# Nanobody variants against a stress responsive A/B barrel domain protein

The target is Stress responsive A/B Barrel Domain protein.

Target sequence: MTEQTRRSFLGRLAKGAALGGLLLLPGQPASAGSAKKGFIHQVYFWLRKPENEQDKARLLEGLRMLSKVKTIREYHIGVPAGATRDVVDASYAISWMLVFKDKAAQDAYQVDPIHLKFVEEYSALWSKVVVYDSIAVE

Starting nanobody (VHH), numbered sequentially along the chain: EVQLVESGGRLVRTGGSLRLSCAASGSTLKDRNMGWFRQAPGKEREVVALISSSDTGTWHADFVKGRFTISRDNAKNTVYLQMNSLKPEDTAVYYCAAPSDNGYHFYWGQGTQVTVSS

This is the structural model for those sequences.
Amino acid sequence: MTEQTRRSFLGRLAKGAALGGLLLLPGQPASAGSAKKGFIHQVYFWLRKPENEQDKARLLEGLRMLSKVKTIREYHIGVPAGATRDVVDASYAISWMLVFKDKAAQDAYQVDPIHLKFVEEYSALWSKVVVYDSIAVE
Amino acid sequence: EVQLVESGGRLVRTGGSLRLSCAASGSTLKDRNMGWFRQAPGKEREVVALISSSDTGTWHADFVKGRFTISRDNAKNTVYLQMNSLKPEDTAVYYCAAPSDNGYHFYWGQGTQVTVSS
């Protein structure tokens, strides 16, 4: 796990920098700062054929492949939860939420060959995509 | 909408060098990841190199590592592919591509031909 992740990261970014080996201090949290508290990449997909269950299943398959990109800290693949309040936009078909360490990790995700393959193979399935990227203030 | 125009492809000898340019119009490239791709006759298109929006994240395919370098100049709204130590198997049409604003669609240029002679 850690050896595979370390090797993959170095191979993709071509950086010679190693992590600091200090066991005690990666966790000394600075105060609020976007780079230290994470980067959230939230994506909503609308299908070209919203009623087509096979297309929905194919997009889910593609997202499961995409979830293997090594810079992803956490992910969630979802569907609308069924709430009907006026402020709830339930018009999308699939949601895709990612947490990255920082913007650089998200940039690396976007240039990852897996991400490129995902867009090439699956982009015909959706008619609209909306993205909300955010960084922490707390 | 982004329009991409590749240039710089031509005939070069084995061992030679060439720099391809990809100029963008209709939108700035400084916020976009970019890529160079190629397609040789009778083969599938393949990714050659990718560069992040910040120019510090690059990826190069193994078949070009050490020979090709992707770079960008945001002031000129242009992405480059420096190609060194060219081989006959590098002969292909080279394309640049840019993702849409949301990153889940790509715009493609029309391509530029590179031919490497022995």
């Amino acid at each position: 796990m850690t050896e595979q992740t370390r090797r993959s990261f170095l191979g993709r970014l071509a950086k010679g920098a190693a992590l600091g080996g200090l066991l005690l201090l990666p966790g000394q949290p600075a105060s609020a700062g976007s780079a230290k508290k994470g980067f959230i990449h939230q994506v909503y997909f609308w299908l070209r054929k919203p009623e087509n269950e096979q297309d929905k299943a194919r997009l889910l398959e593609g997202l499961r492949m995409l979830s293997k990109v090594k810079t992803i800290r956490e992910y969630h693949i979802g569907v609308p939860a069924g709430a009907t309040r006026d402020v709830v936009d339930a018009s999308y078909a699939i949601s895709w939420m990612l947490v990255f360490k920082d913007k650089a990790a998200q940039d690396a995700y976007q240039v990852d060959p897996i991400h490129l393959k995902f867009v090439e193979e699956y982009s015909a399935l959706w008619s609209k995509v909306v993205v909300y990227d955010s960084i922490a203030v707390e | 909408e982004v329009q991409l125009v590749e240039s710089g492809g031509r005939l070069v000898r084995t061992g030679g060098s060439l720099r391809l340019s990809c100029a963008a119009s209709g939108s700035t490239l400084k916020d976009r990841n970019m890529g160079w791709f190629r397609q040789a006759p009778g083969k599938e298109r393949e990714v050659v190199a990718l560069i992040s929006s910040s120019d510090t994240g690059t990826w190069h395919a193994d078949f070009v590592k050490g020979r090709f370098t992707i770079s960008r100049d945001n002031a000129k709204n242009t992405v480059y592919l420096q190609m060194n130590s060219l081989k006959p198997e590098d002969t292909a049409v080279y394309y640049c591509a840019a993702p849409s604003d949301n990153g889940y669609h790509f715009y493609w240029g029309q391509g530029t031909q590179v031919t490497v002679s022995s």

All structures and binding outcomes here come from a computer model's assessment of the interface, and none is measured.

## 1. S53L/S54D/Y104K

In the starting binder, S53 of CDR2 hydrogen-bonds to target K103 and D107, while S54 has no stable partner. Y104 of CDR3 hydrogen-bonds to target H41 and Y109 and sits among V43, F45, F118, W126, V129 and V131.

Computed binding goes down sharply, and the starting sequence remains the working design. The variant cannot be placed reliably on the target. A charged lysine probably suits the largely hydrophobic pocket poorly, although leucine also removes the S53 hydroxyl.

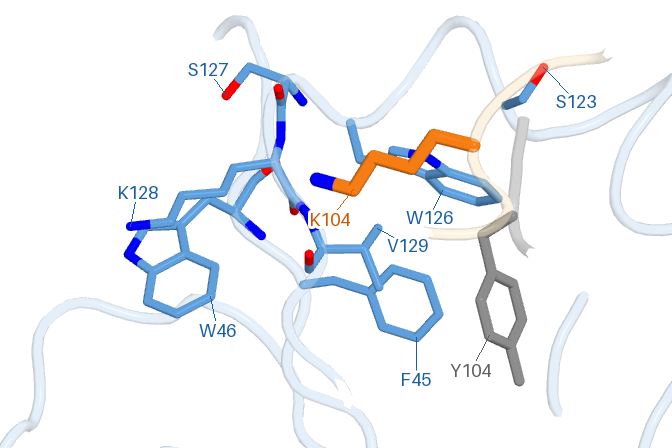
Y104K overlaid on the earlier pose near target F45, W126 and V129, with the old side chain gray, the new one orange and target residues blue. These views use one predicted model apiece and draw its polar contacts as dashes; a bond that most other predictions lack is treated as absent in the text.

## 2. G57I/P99F/F106L

Neither G57 in CDR2 nor P99 in CDR3 touches the target consistently. F106, also in CDR3, rests against target L116 and V119.

Computed binding goes up by a wide margin, and this variant becomes the working design. I57 lies against target D107, A108 and V111, F99 covers target H115 and L116, and L106 keeps the V119 contact. Binder L50 now also reaches target L116, while binder N33 loses a hydrogen bond to target Q110. The gain plausibly comes from adding nonpolar surface against the target's helices at two previously idle positions, though no mutation is tested alone.

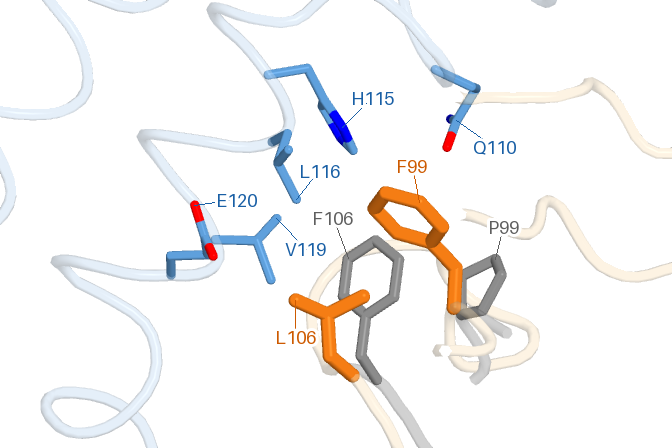
F106L and P99F beside target H115, L116 and V119.

## 3. I51D/L106Q

I51 in CDR2 only grazes target V111, and L106 leans on target V119.

The pair is predicted to be very harmful and is dropped. D51 and Q106 keep the same partners, but binder F99 and G103 both lose hold of target H115. New hydrogen bonds from binder N33 and N102 do not compensate. Position 51 usually faces a nanobody's core, so a charge there may disturb the support for the loops.

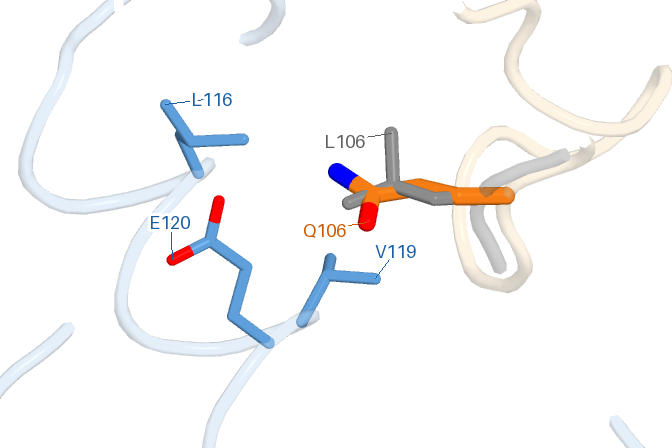
L106Q with target L116, V119 and E120.

## 4. W59V/G103L/Y104E

W59 in CDR2 rests on target P113, and the G103 backbone in CDR3 hydrogen-bonds to target H115. Y104 fills its pocket and also makes a backbone hydrogen bond with target W126.

Computed binding goes down steeply, leaving the working design unchanged. No dependable binding geometry emerges. Burying a glutamate among nonpolar side chains is a likely cost, but its effect cannot be separated from those of the smaller residue at 59 and the larger one at 103.

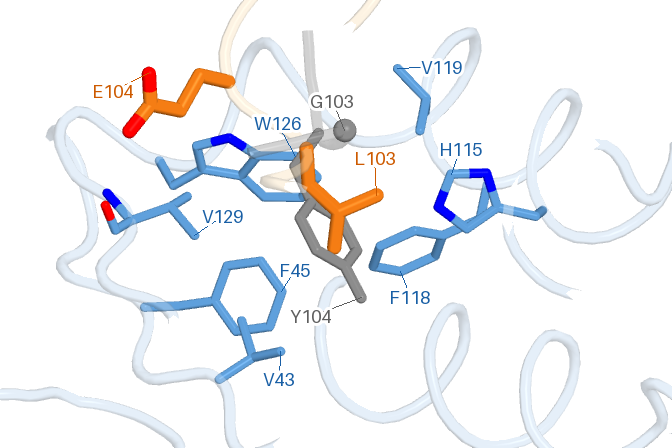
Y104E and G103L overlaid on the earlier pose, with target F45, H115, F118 and W126.

## 5. F99W/G103Y

Both mutations enlarge CDR3 residues. F99 contacts target H115 and L116, and G103 meets the same histidine through its backbone.

This combination is predicted to be strongly harmful and is not kept. The model finds no convincing arrangement of the complex, so contacts offer no explanation. Two larger rings may crowd the space where the loop approaches the helix.

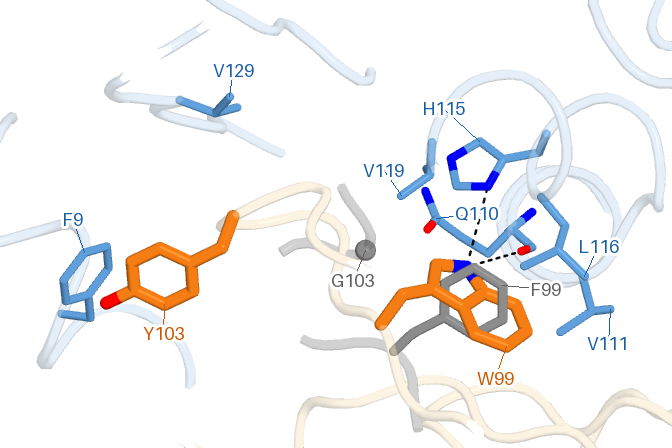
F99W and G103Y near target Q110, H115, L116 and V119.

## 6. L50W/Y104N/L106H

L50 in CDR2 spans target V111 and L116. Y104 occupies the pocket lined by target F45, F118 and W126, and L106 touches target V119.

With these mutations computed binding goes down heavily, and the working design stands. The binder's placement is uncertain. Asparagine is probably too short and polar to replace the tyrosine, and the other two mutations alter nonpolar contacts along the helices at the same time.

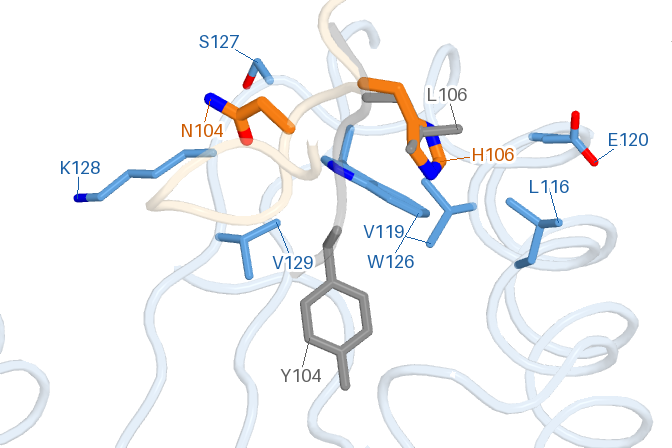
Y104N and L106H overlaid on the earlier pose, with target L116, V119, W126 and V129.

## 7. I51F/S52I

The CDR2 neighbors I51 and S52 each make only glancing contact with target V111.

The variant is set aside because computed binding goes down greatly. I52 does settle against target V111, F51 stays marginal, and framework R45 gains a salt bridge to target E120. However, binder I57 loses target D107 and A108, and binder F99 loses target H115. The added bulk appears to gain one patch of contact by displacing others.

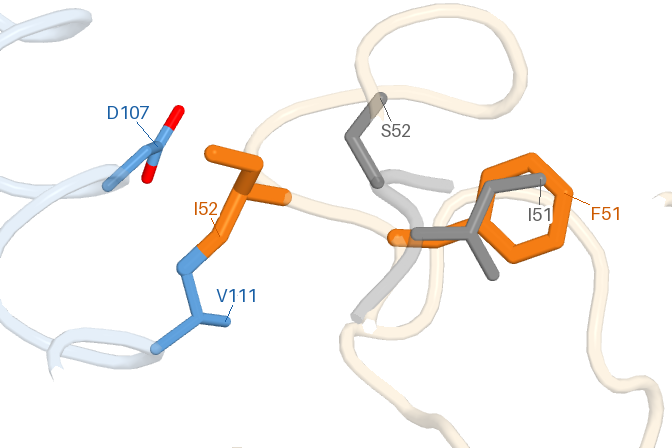
S52I and I51F near target D107 and V111, with the earlier binder overlaid on the new pose.

## 8. F99S/N102Y/H105V

Within CDR3, F99 covers target H115 and L116, N102 lies against target V129, and H105 brushes target V119 and S123.

Together the mutations are predicted to be very harmful, and none is retained. S99 has no consistent partner, Y102 and V105 only skim the surface, and the bond from binder G103 to target H115 disappears. Losing the phenyl ring probably leaves a gap that the tyrosine, elsewhere in the loop, cannot fill.

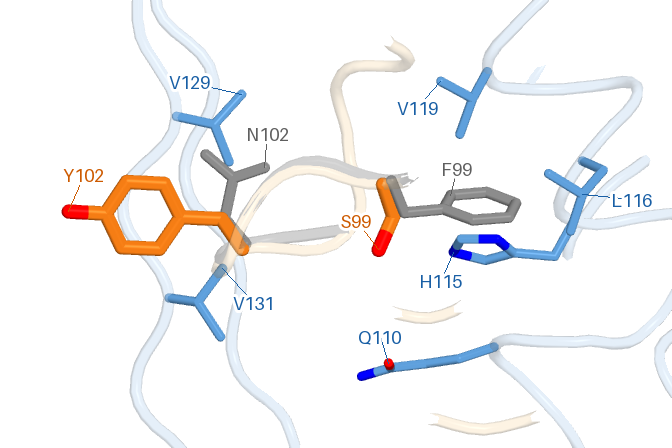
N102Y and F99S with target H115, L116, V129 and V131.

## 9. F99Y/Y104V

This variant adds a hydroxyl to F99, which sits on target H115 and L116. It also shortens Y104, which reaches through its pocket to target H41 and Y109.

Computed binding goes down markedly, so the working design is retained. V104 touches only target W126, and Y99 makes little contact. Binder N102 and G103 also lose their partners. Hydrophobicity alone seems insufficient at 104, since valine has neither the reach nor the hydroxyl of tyrosine.

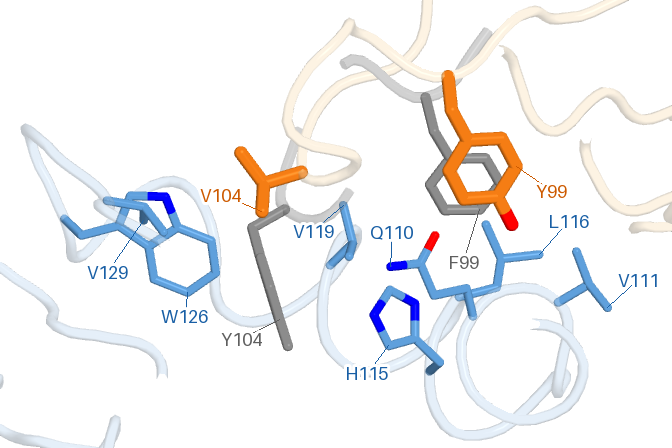
Y104V and F99Y with target H115, L116, W126 and V129.

## 10. N33H/F99Y/G103I

N33 in CDR1 rests against target V111. F99 contacts target H115 and L116, and the G103 backbone bonds to that histidine.

The set is predicted to be highly harmful and is discarded. The binder shifts, and all three new residues engage target Q110, with H33 and Y99 forming hydrogen bonds. Y99 keeps target H115 but not L116. A side chain at 103 may push the loop out of its earlier fit, at a cost the new bonds do not repay.

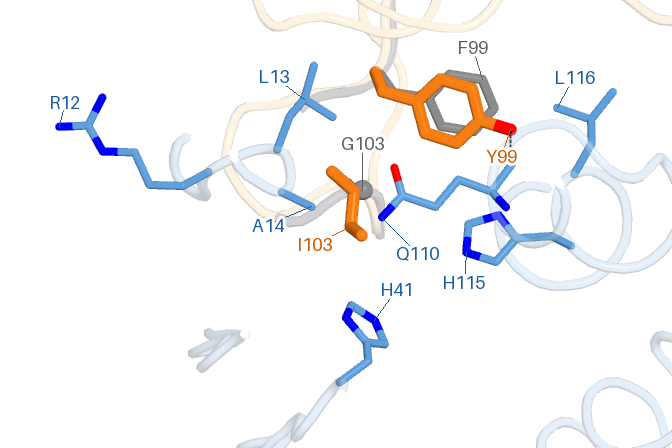
F99Y and G103I near target Q110, H115 and L116, with the earlier binder overlaid on the new pose.

## 11. I51F/I57L/Y104W

I51 lies at the edge of contact with target V111, and I57 covers target D107, A108 and V111. Y104 is hydrogen-bonded to target H41 and Y109 in the pocket.

Computed binding goes down substantially, and the variant is not adopted. Its position on the target is unresolved. Tryptophan is aromatic but is larger than tyrosine and lacks its hydroxyl, which suggests a selective pocket, although the CDR2 mutations may share the blame.

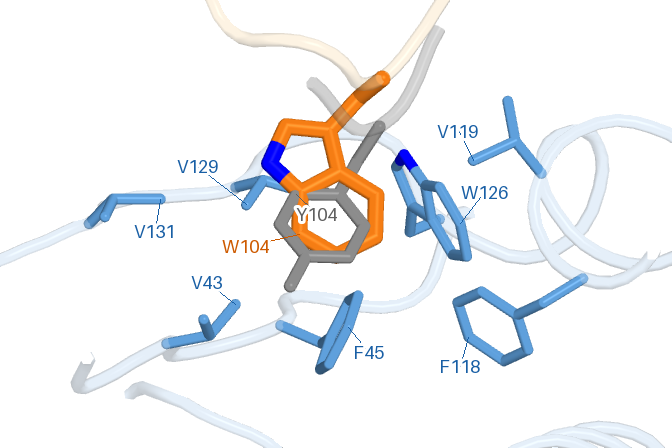
Y104W among target V43, F45, F118, W126 and V129.

## 12. I51L/S52D/F99D

I51 and S52 lightly touch target V111, while F99 lies over target H115 and L116.

These mutations are predicted to be severely harmful and are left behind. In a shifted complex, D52 meets target V111 and D99 merely grazes target Q110. Framework V47 loses target L116, while framework R45 pairs with target E120. A short, charged aspartate is probably a poor substitute for a ring on this partly nonpolar patch.

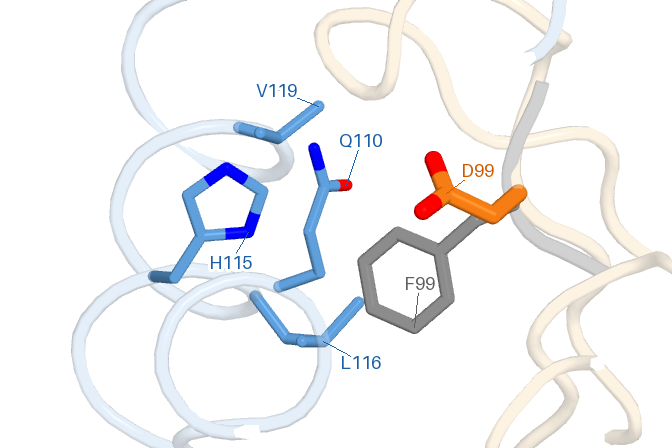
F99D with target Q110, H115, L116 and V119.

## 13. N33E/L50W/G103L

N33 and L50 both contact target V111, and L50 also reaches target L116. G103 makes its backbone bond to target H115.

Computed binding goes down a long way, and the working design stays. The binder moves: E33 meets target Q110, W50 keeps the leucine's partners, and the L103 backbone bonds to target W126. Binder Y104 trades its hydrogen bond with target H41 for one with H115, and framework F37 loses target L116. Extra bulk thus seems able to unseat the tyrosine without replacing it.

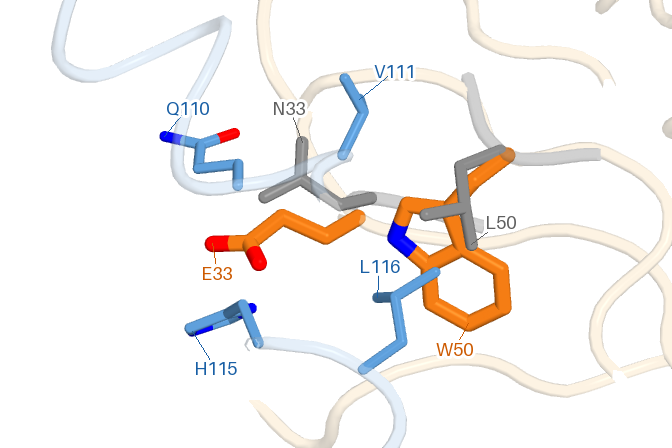
L50W and N33E near target Q110, V111 and L116, with the earlier binder overlaid on the new pose.

## 14. N33A/H105Q

N33 sits against target V111, and H105 makes only faint contact with target V119 and S123.

The pair is predicted to be helpful and joins the working design. Q105 hydrogen-bonds to the backbone of target S123. A33 hardly reaches target Q110, but binder S53 now bonds to that glutamine through both backbone and side chain, and binder S52 meets target D107. The smaller residue at 33 may let CDR2 settle closer, though either mutation could account for the gain.

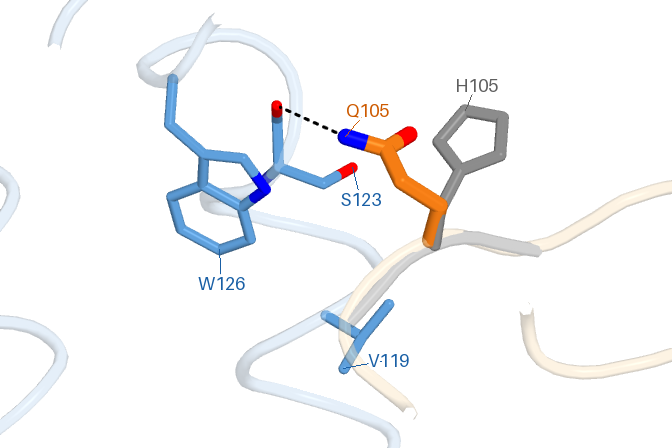
H105Q with target V119, S123 and W126.

## 15. S54N/I57V/F99N

In the updated working design, S54 hydrogen-bonds to target D107, I57 covers target D107, A108 and V111, and F99 rests on target H115 and V119.

Computed binding goes down sharply, and the mutations are not carried forward. N54 preserves the hydrogen bond, but V57 no longer reaches target D107 and N99 only skims the helices. Binder S52 loses the same aspartate, and binder S53 loses its backbone bond to target Q110. Reduced nonpolar coverage at 57 and 99 is the likely cause.

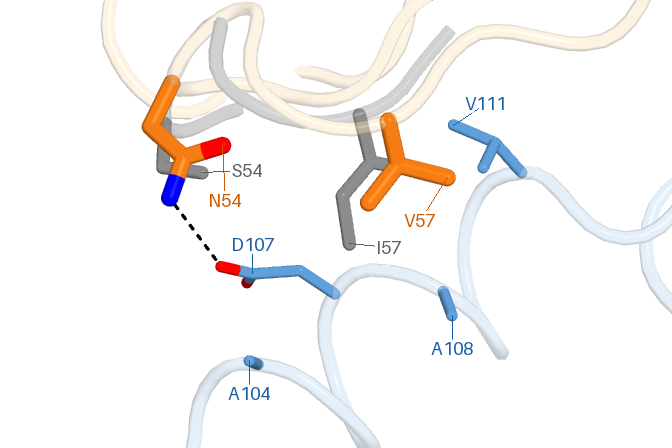
I57V and S54N with target A104, D107, A108 and V111.

## 16. A33N/I57W

This variant restores asparagine at A33, which brushes target Q110, and enlarges I57, which contacts target D107, A108 and V111.

The combination is predicted to be harmful, so A33 and I57 stay. N33 regains target V111, whereas W57 loses it and keeps the other two partners. Both hydrogen bonds from binder S53 to target Q110 vanish. Because binder Q105 is still present, this supports a link between alanine at 33 and those bonds, although the tryptophan could also disrupt them.

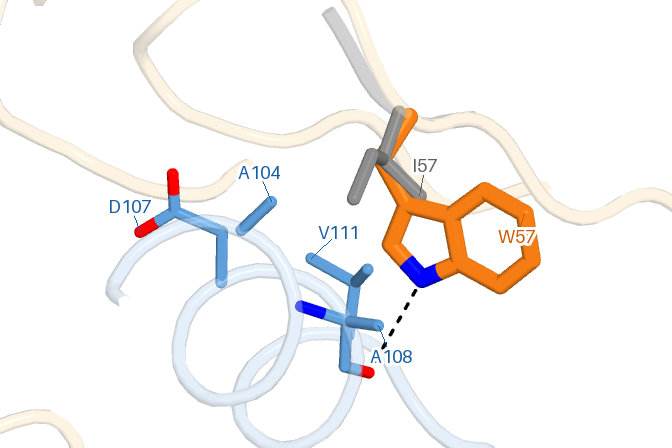
I57W beside target A104, D107, A108 and V111.

## 17. S53Y/G103H/Q105V

All three original residues make hydrogen bonds: S53 to target Q110, G103 to target H115, and Q105 to the backbone of target S123.

Computed binding goes down steeply, and the working design is unchanged. Y53 lies against target D107, H103 takes over bonding to target Q110, and V105 only grazes target V119 and W126. The histidine's new bond probably cannot replace those lost across both loops.

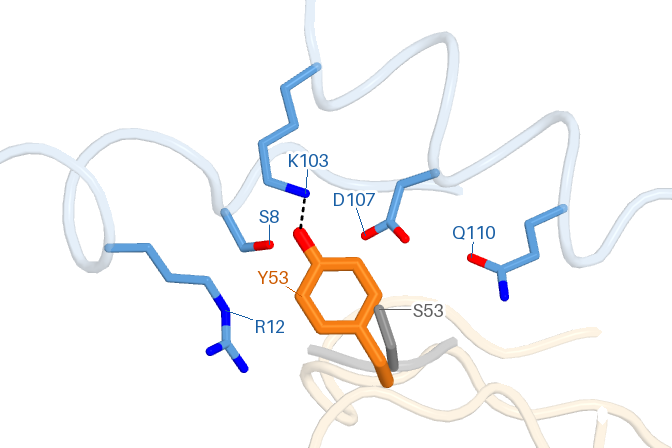
S53Y near target K103, D107 and Q110, with the earlier binder overlaid on the new pose.

## Final design and target preferences

The best design is variant 14, which carries N33A/G57I/P99F/H105Q/F106L and has far higher computed binding than the start.

Final sequence: EVQLVESGGRLVRTGGSLRLSCAASGSTLKDRAMGWFRQAPGKEREVVALISSSDTITWHADFVKGRFTISRDNAKNTVYLQMNSLKPEDTAVYYCAAFSDNGYQLYWGQGTQVTVSS

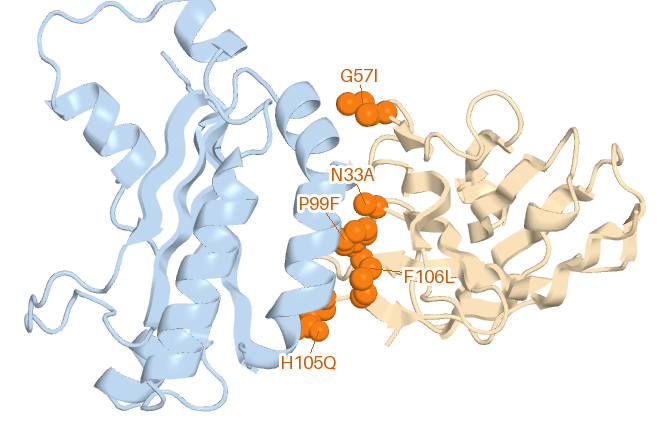
The whole final complex, with the target pale blue, the binder pale orange and side chains that differ from the start as orange spheres.

The predictions favor tyrosine at binder position 104, with its ring among target V43, F45, F118, W126 and V129 and its hydroxyl bonded to H41 and Y109. They also favor nonpolar cover along the target's helices. Binder I57 lies over target D107, A108 and V111, F99 over target H115 and V119, and L106 against that same valine. Binder F37, V47 and L50 surround target L116, and binder W59 rests on target P113.

Around these contacts, the favored residues are small or neutral and polar. Binder S53 and S54 bond to target Q110 and D107, respectively, with a small alanine at 33. Binder G103 bonds to target H115, and binder Q105 to the backbone of target S123.

The predictions argue against replacing binder Y104 or F99, even with other aromatics, adding a side chain at 103, altering I51, or putting tryptophan at 50 or 57. An extra hydrogen bond or salt bridge is not favored when it comes at the expense of existing packing. Because every variant combines mutations, these preferences for individual positions remain inferences.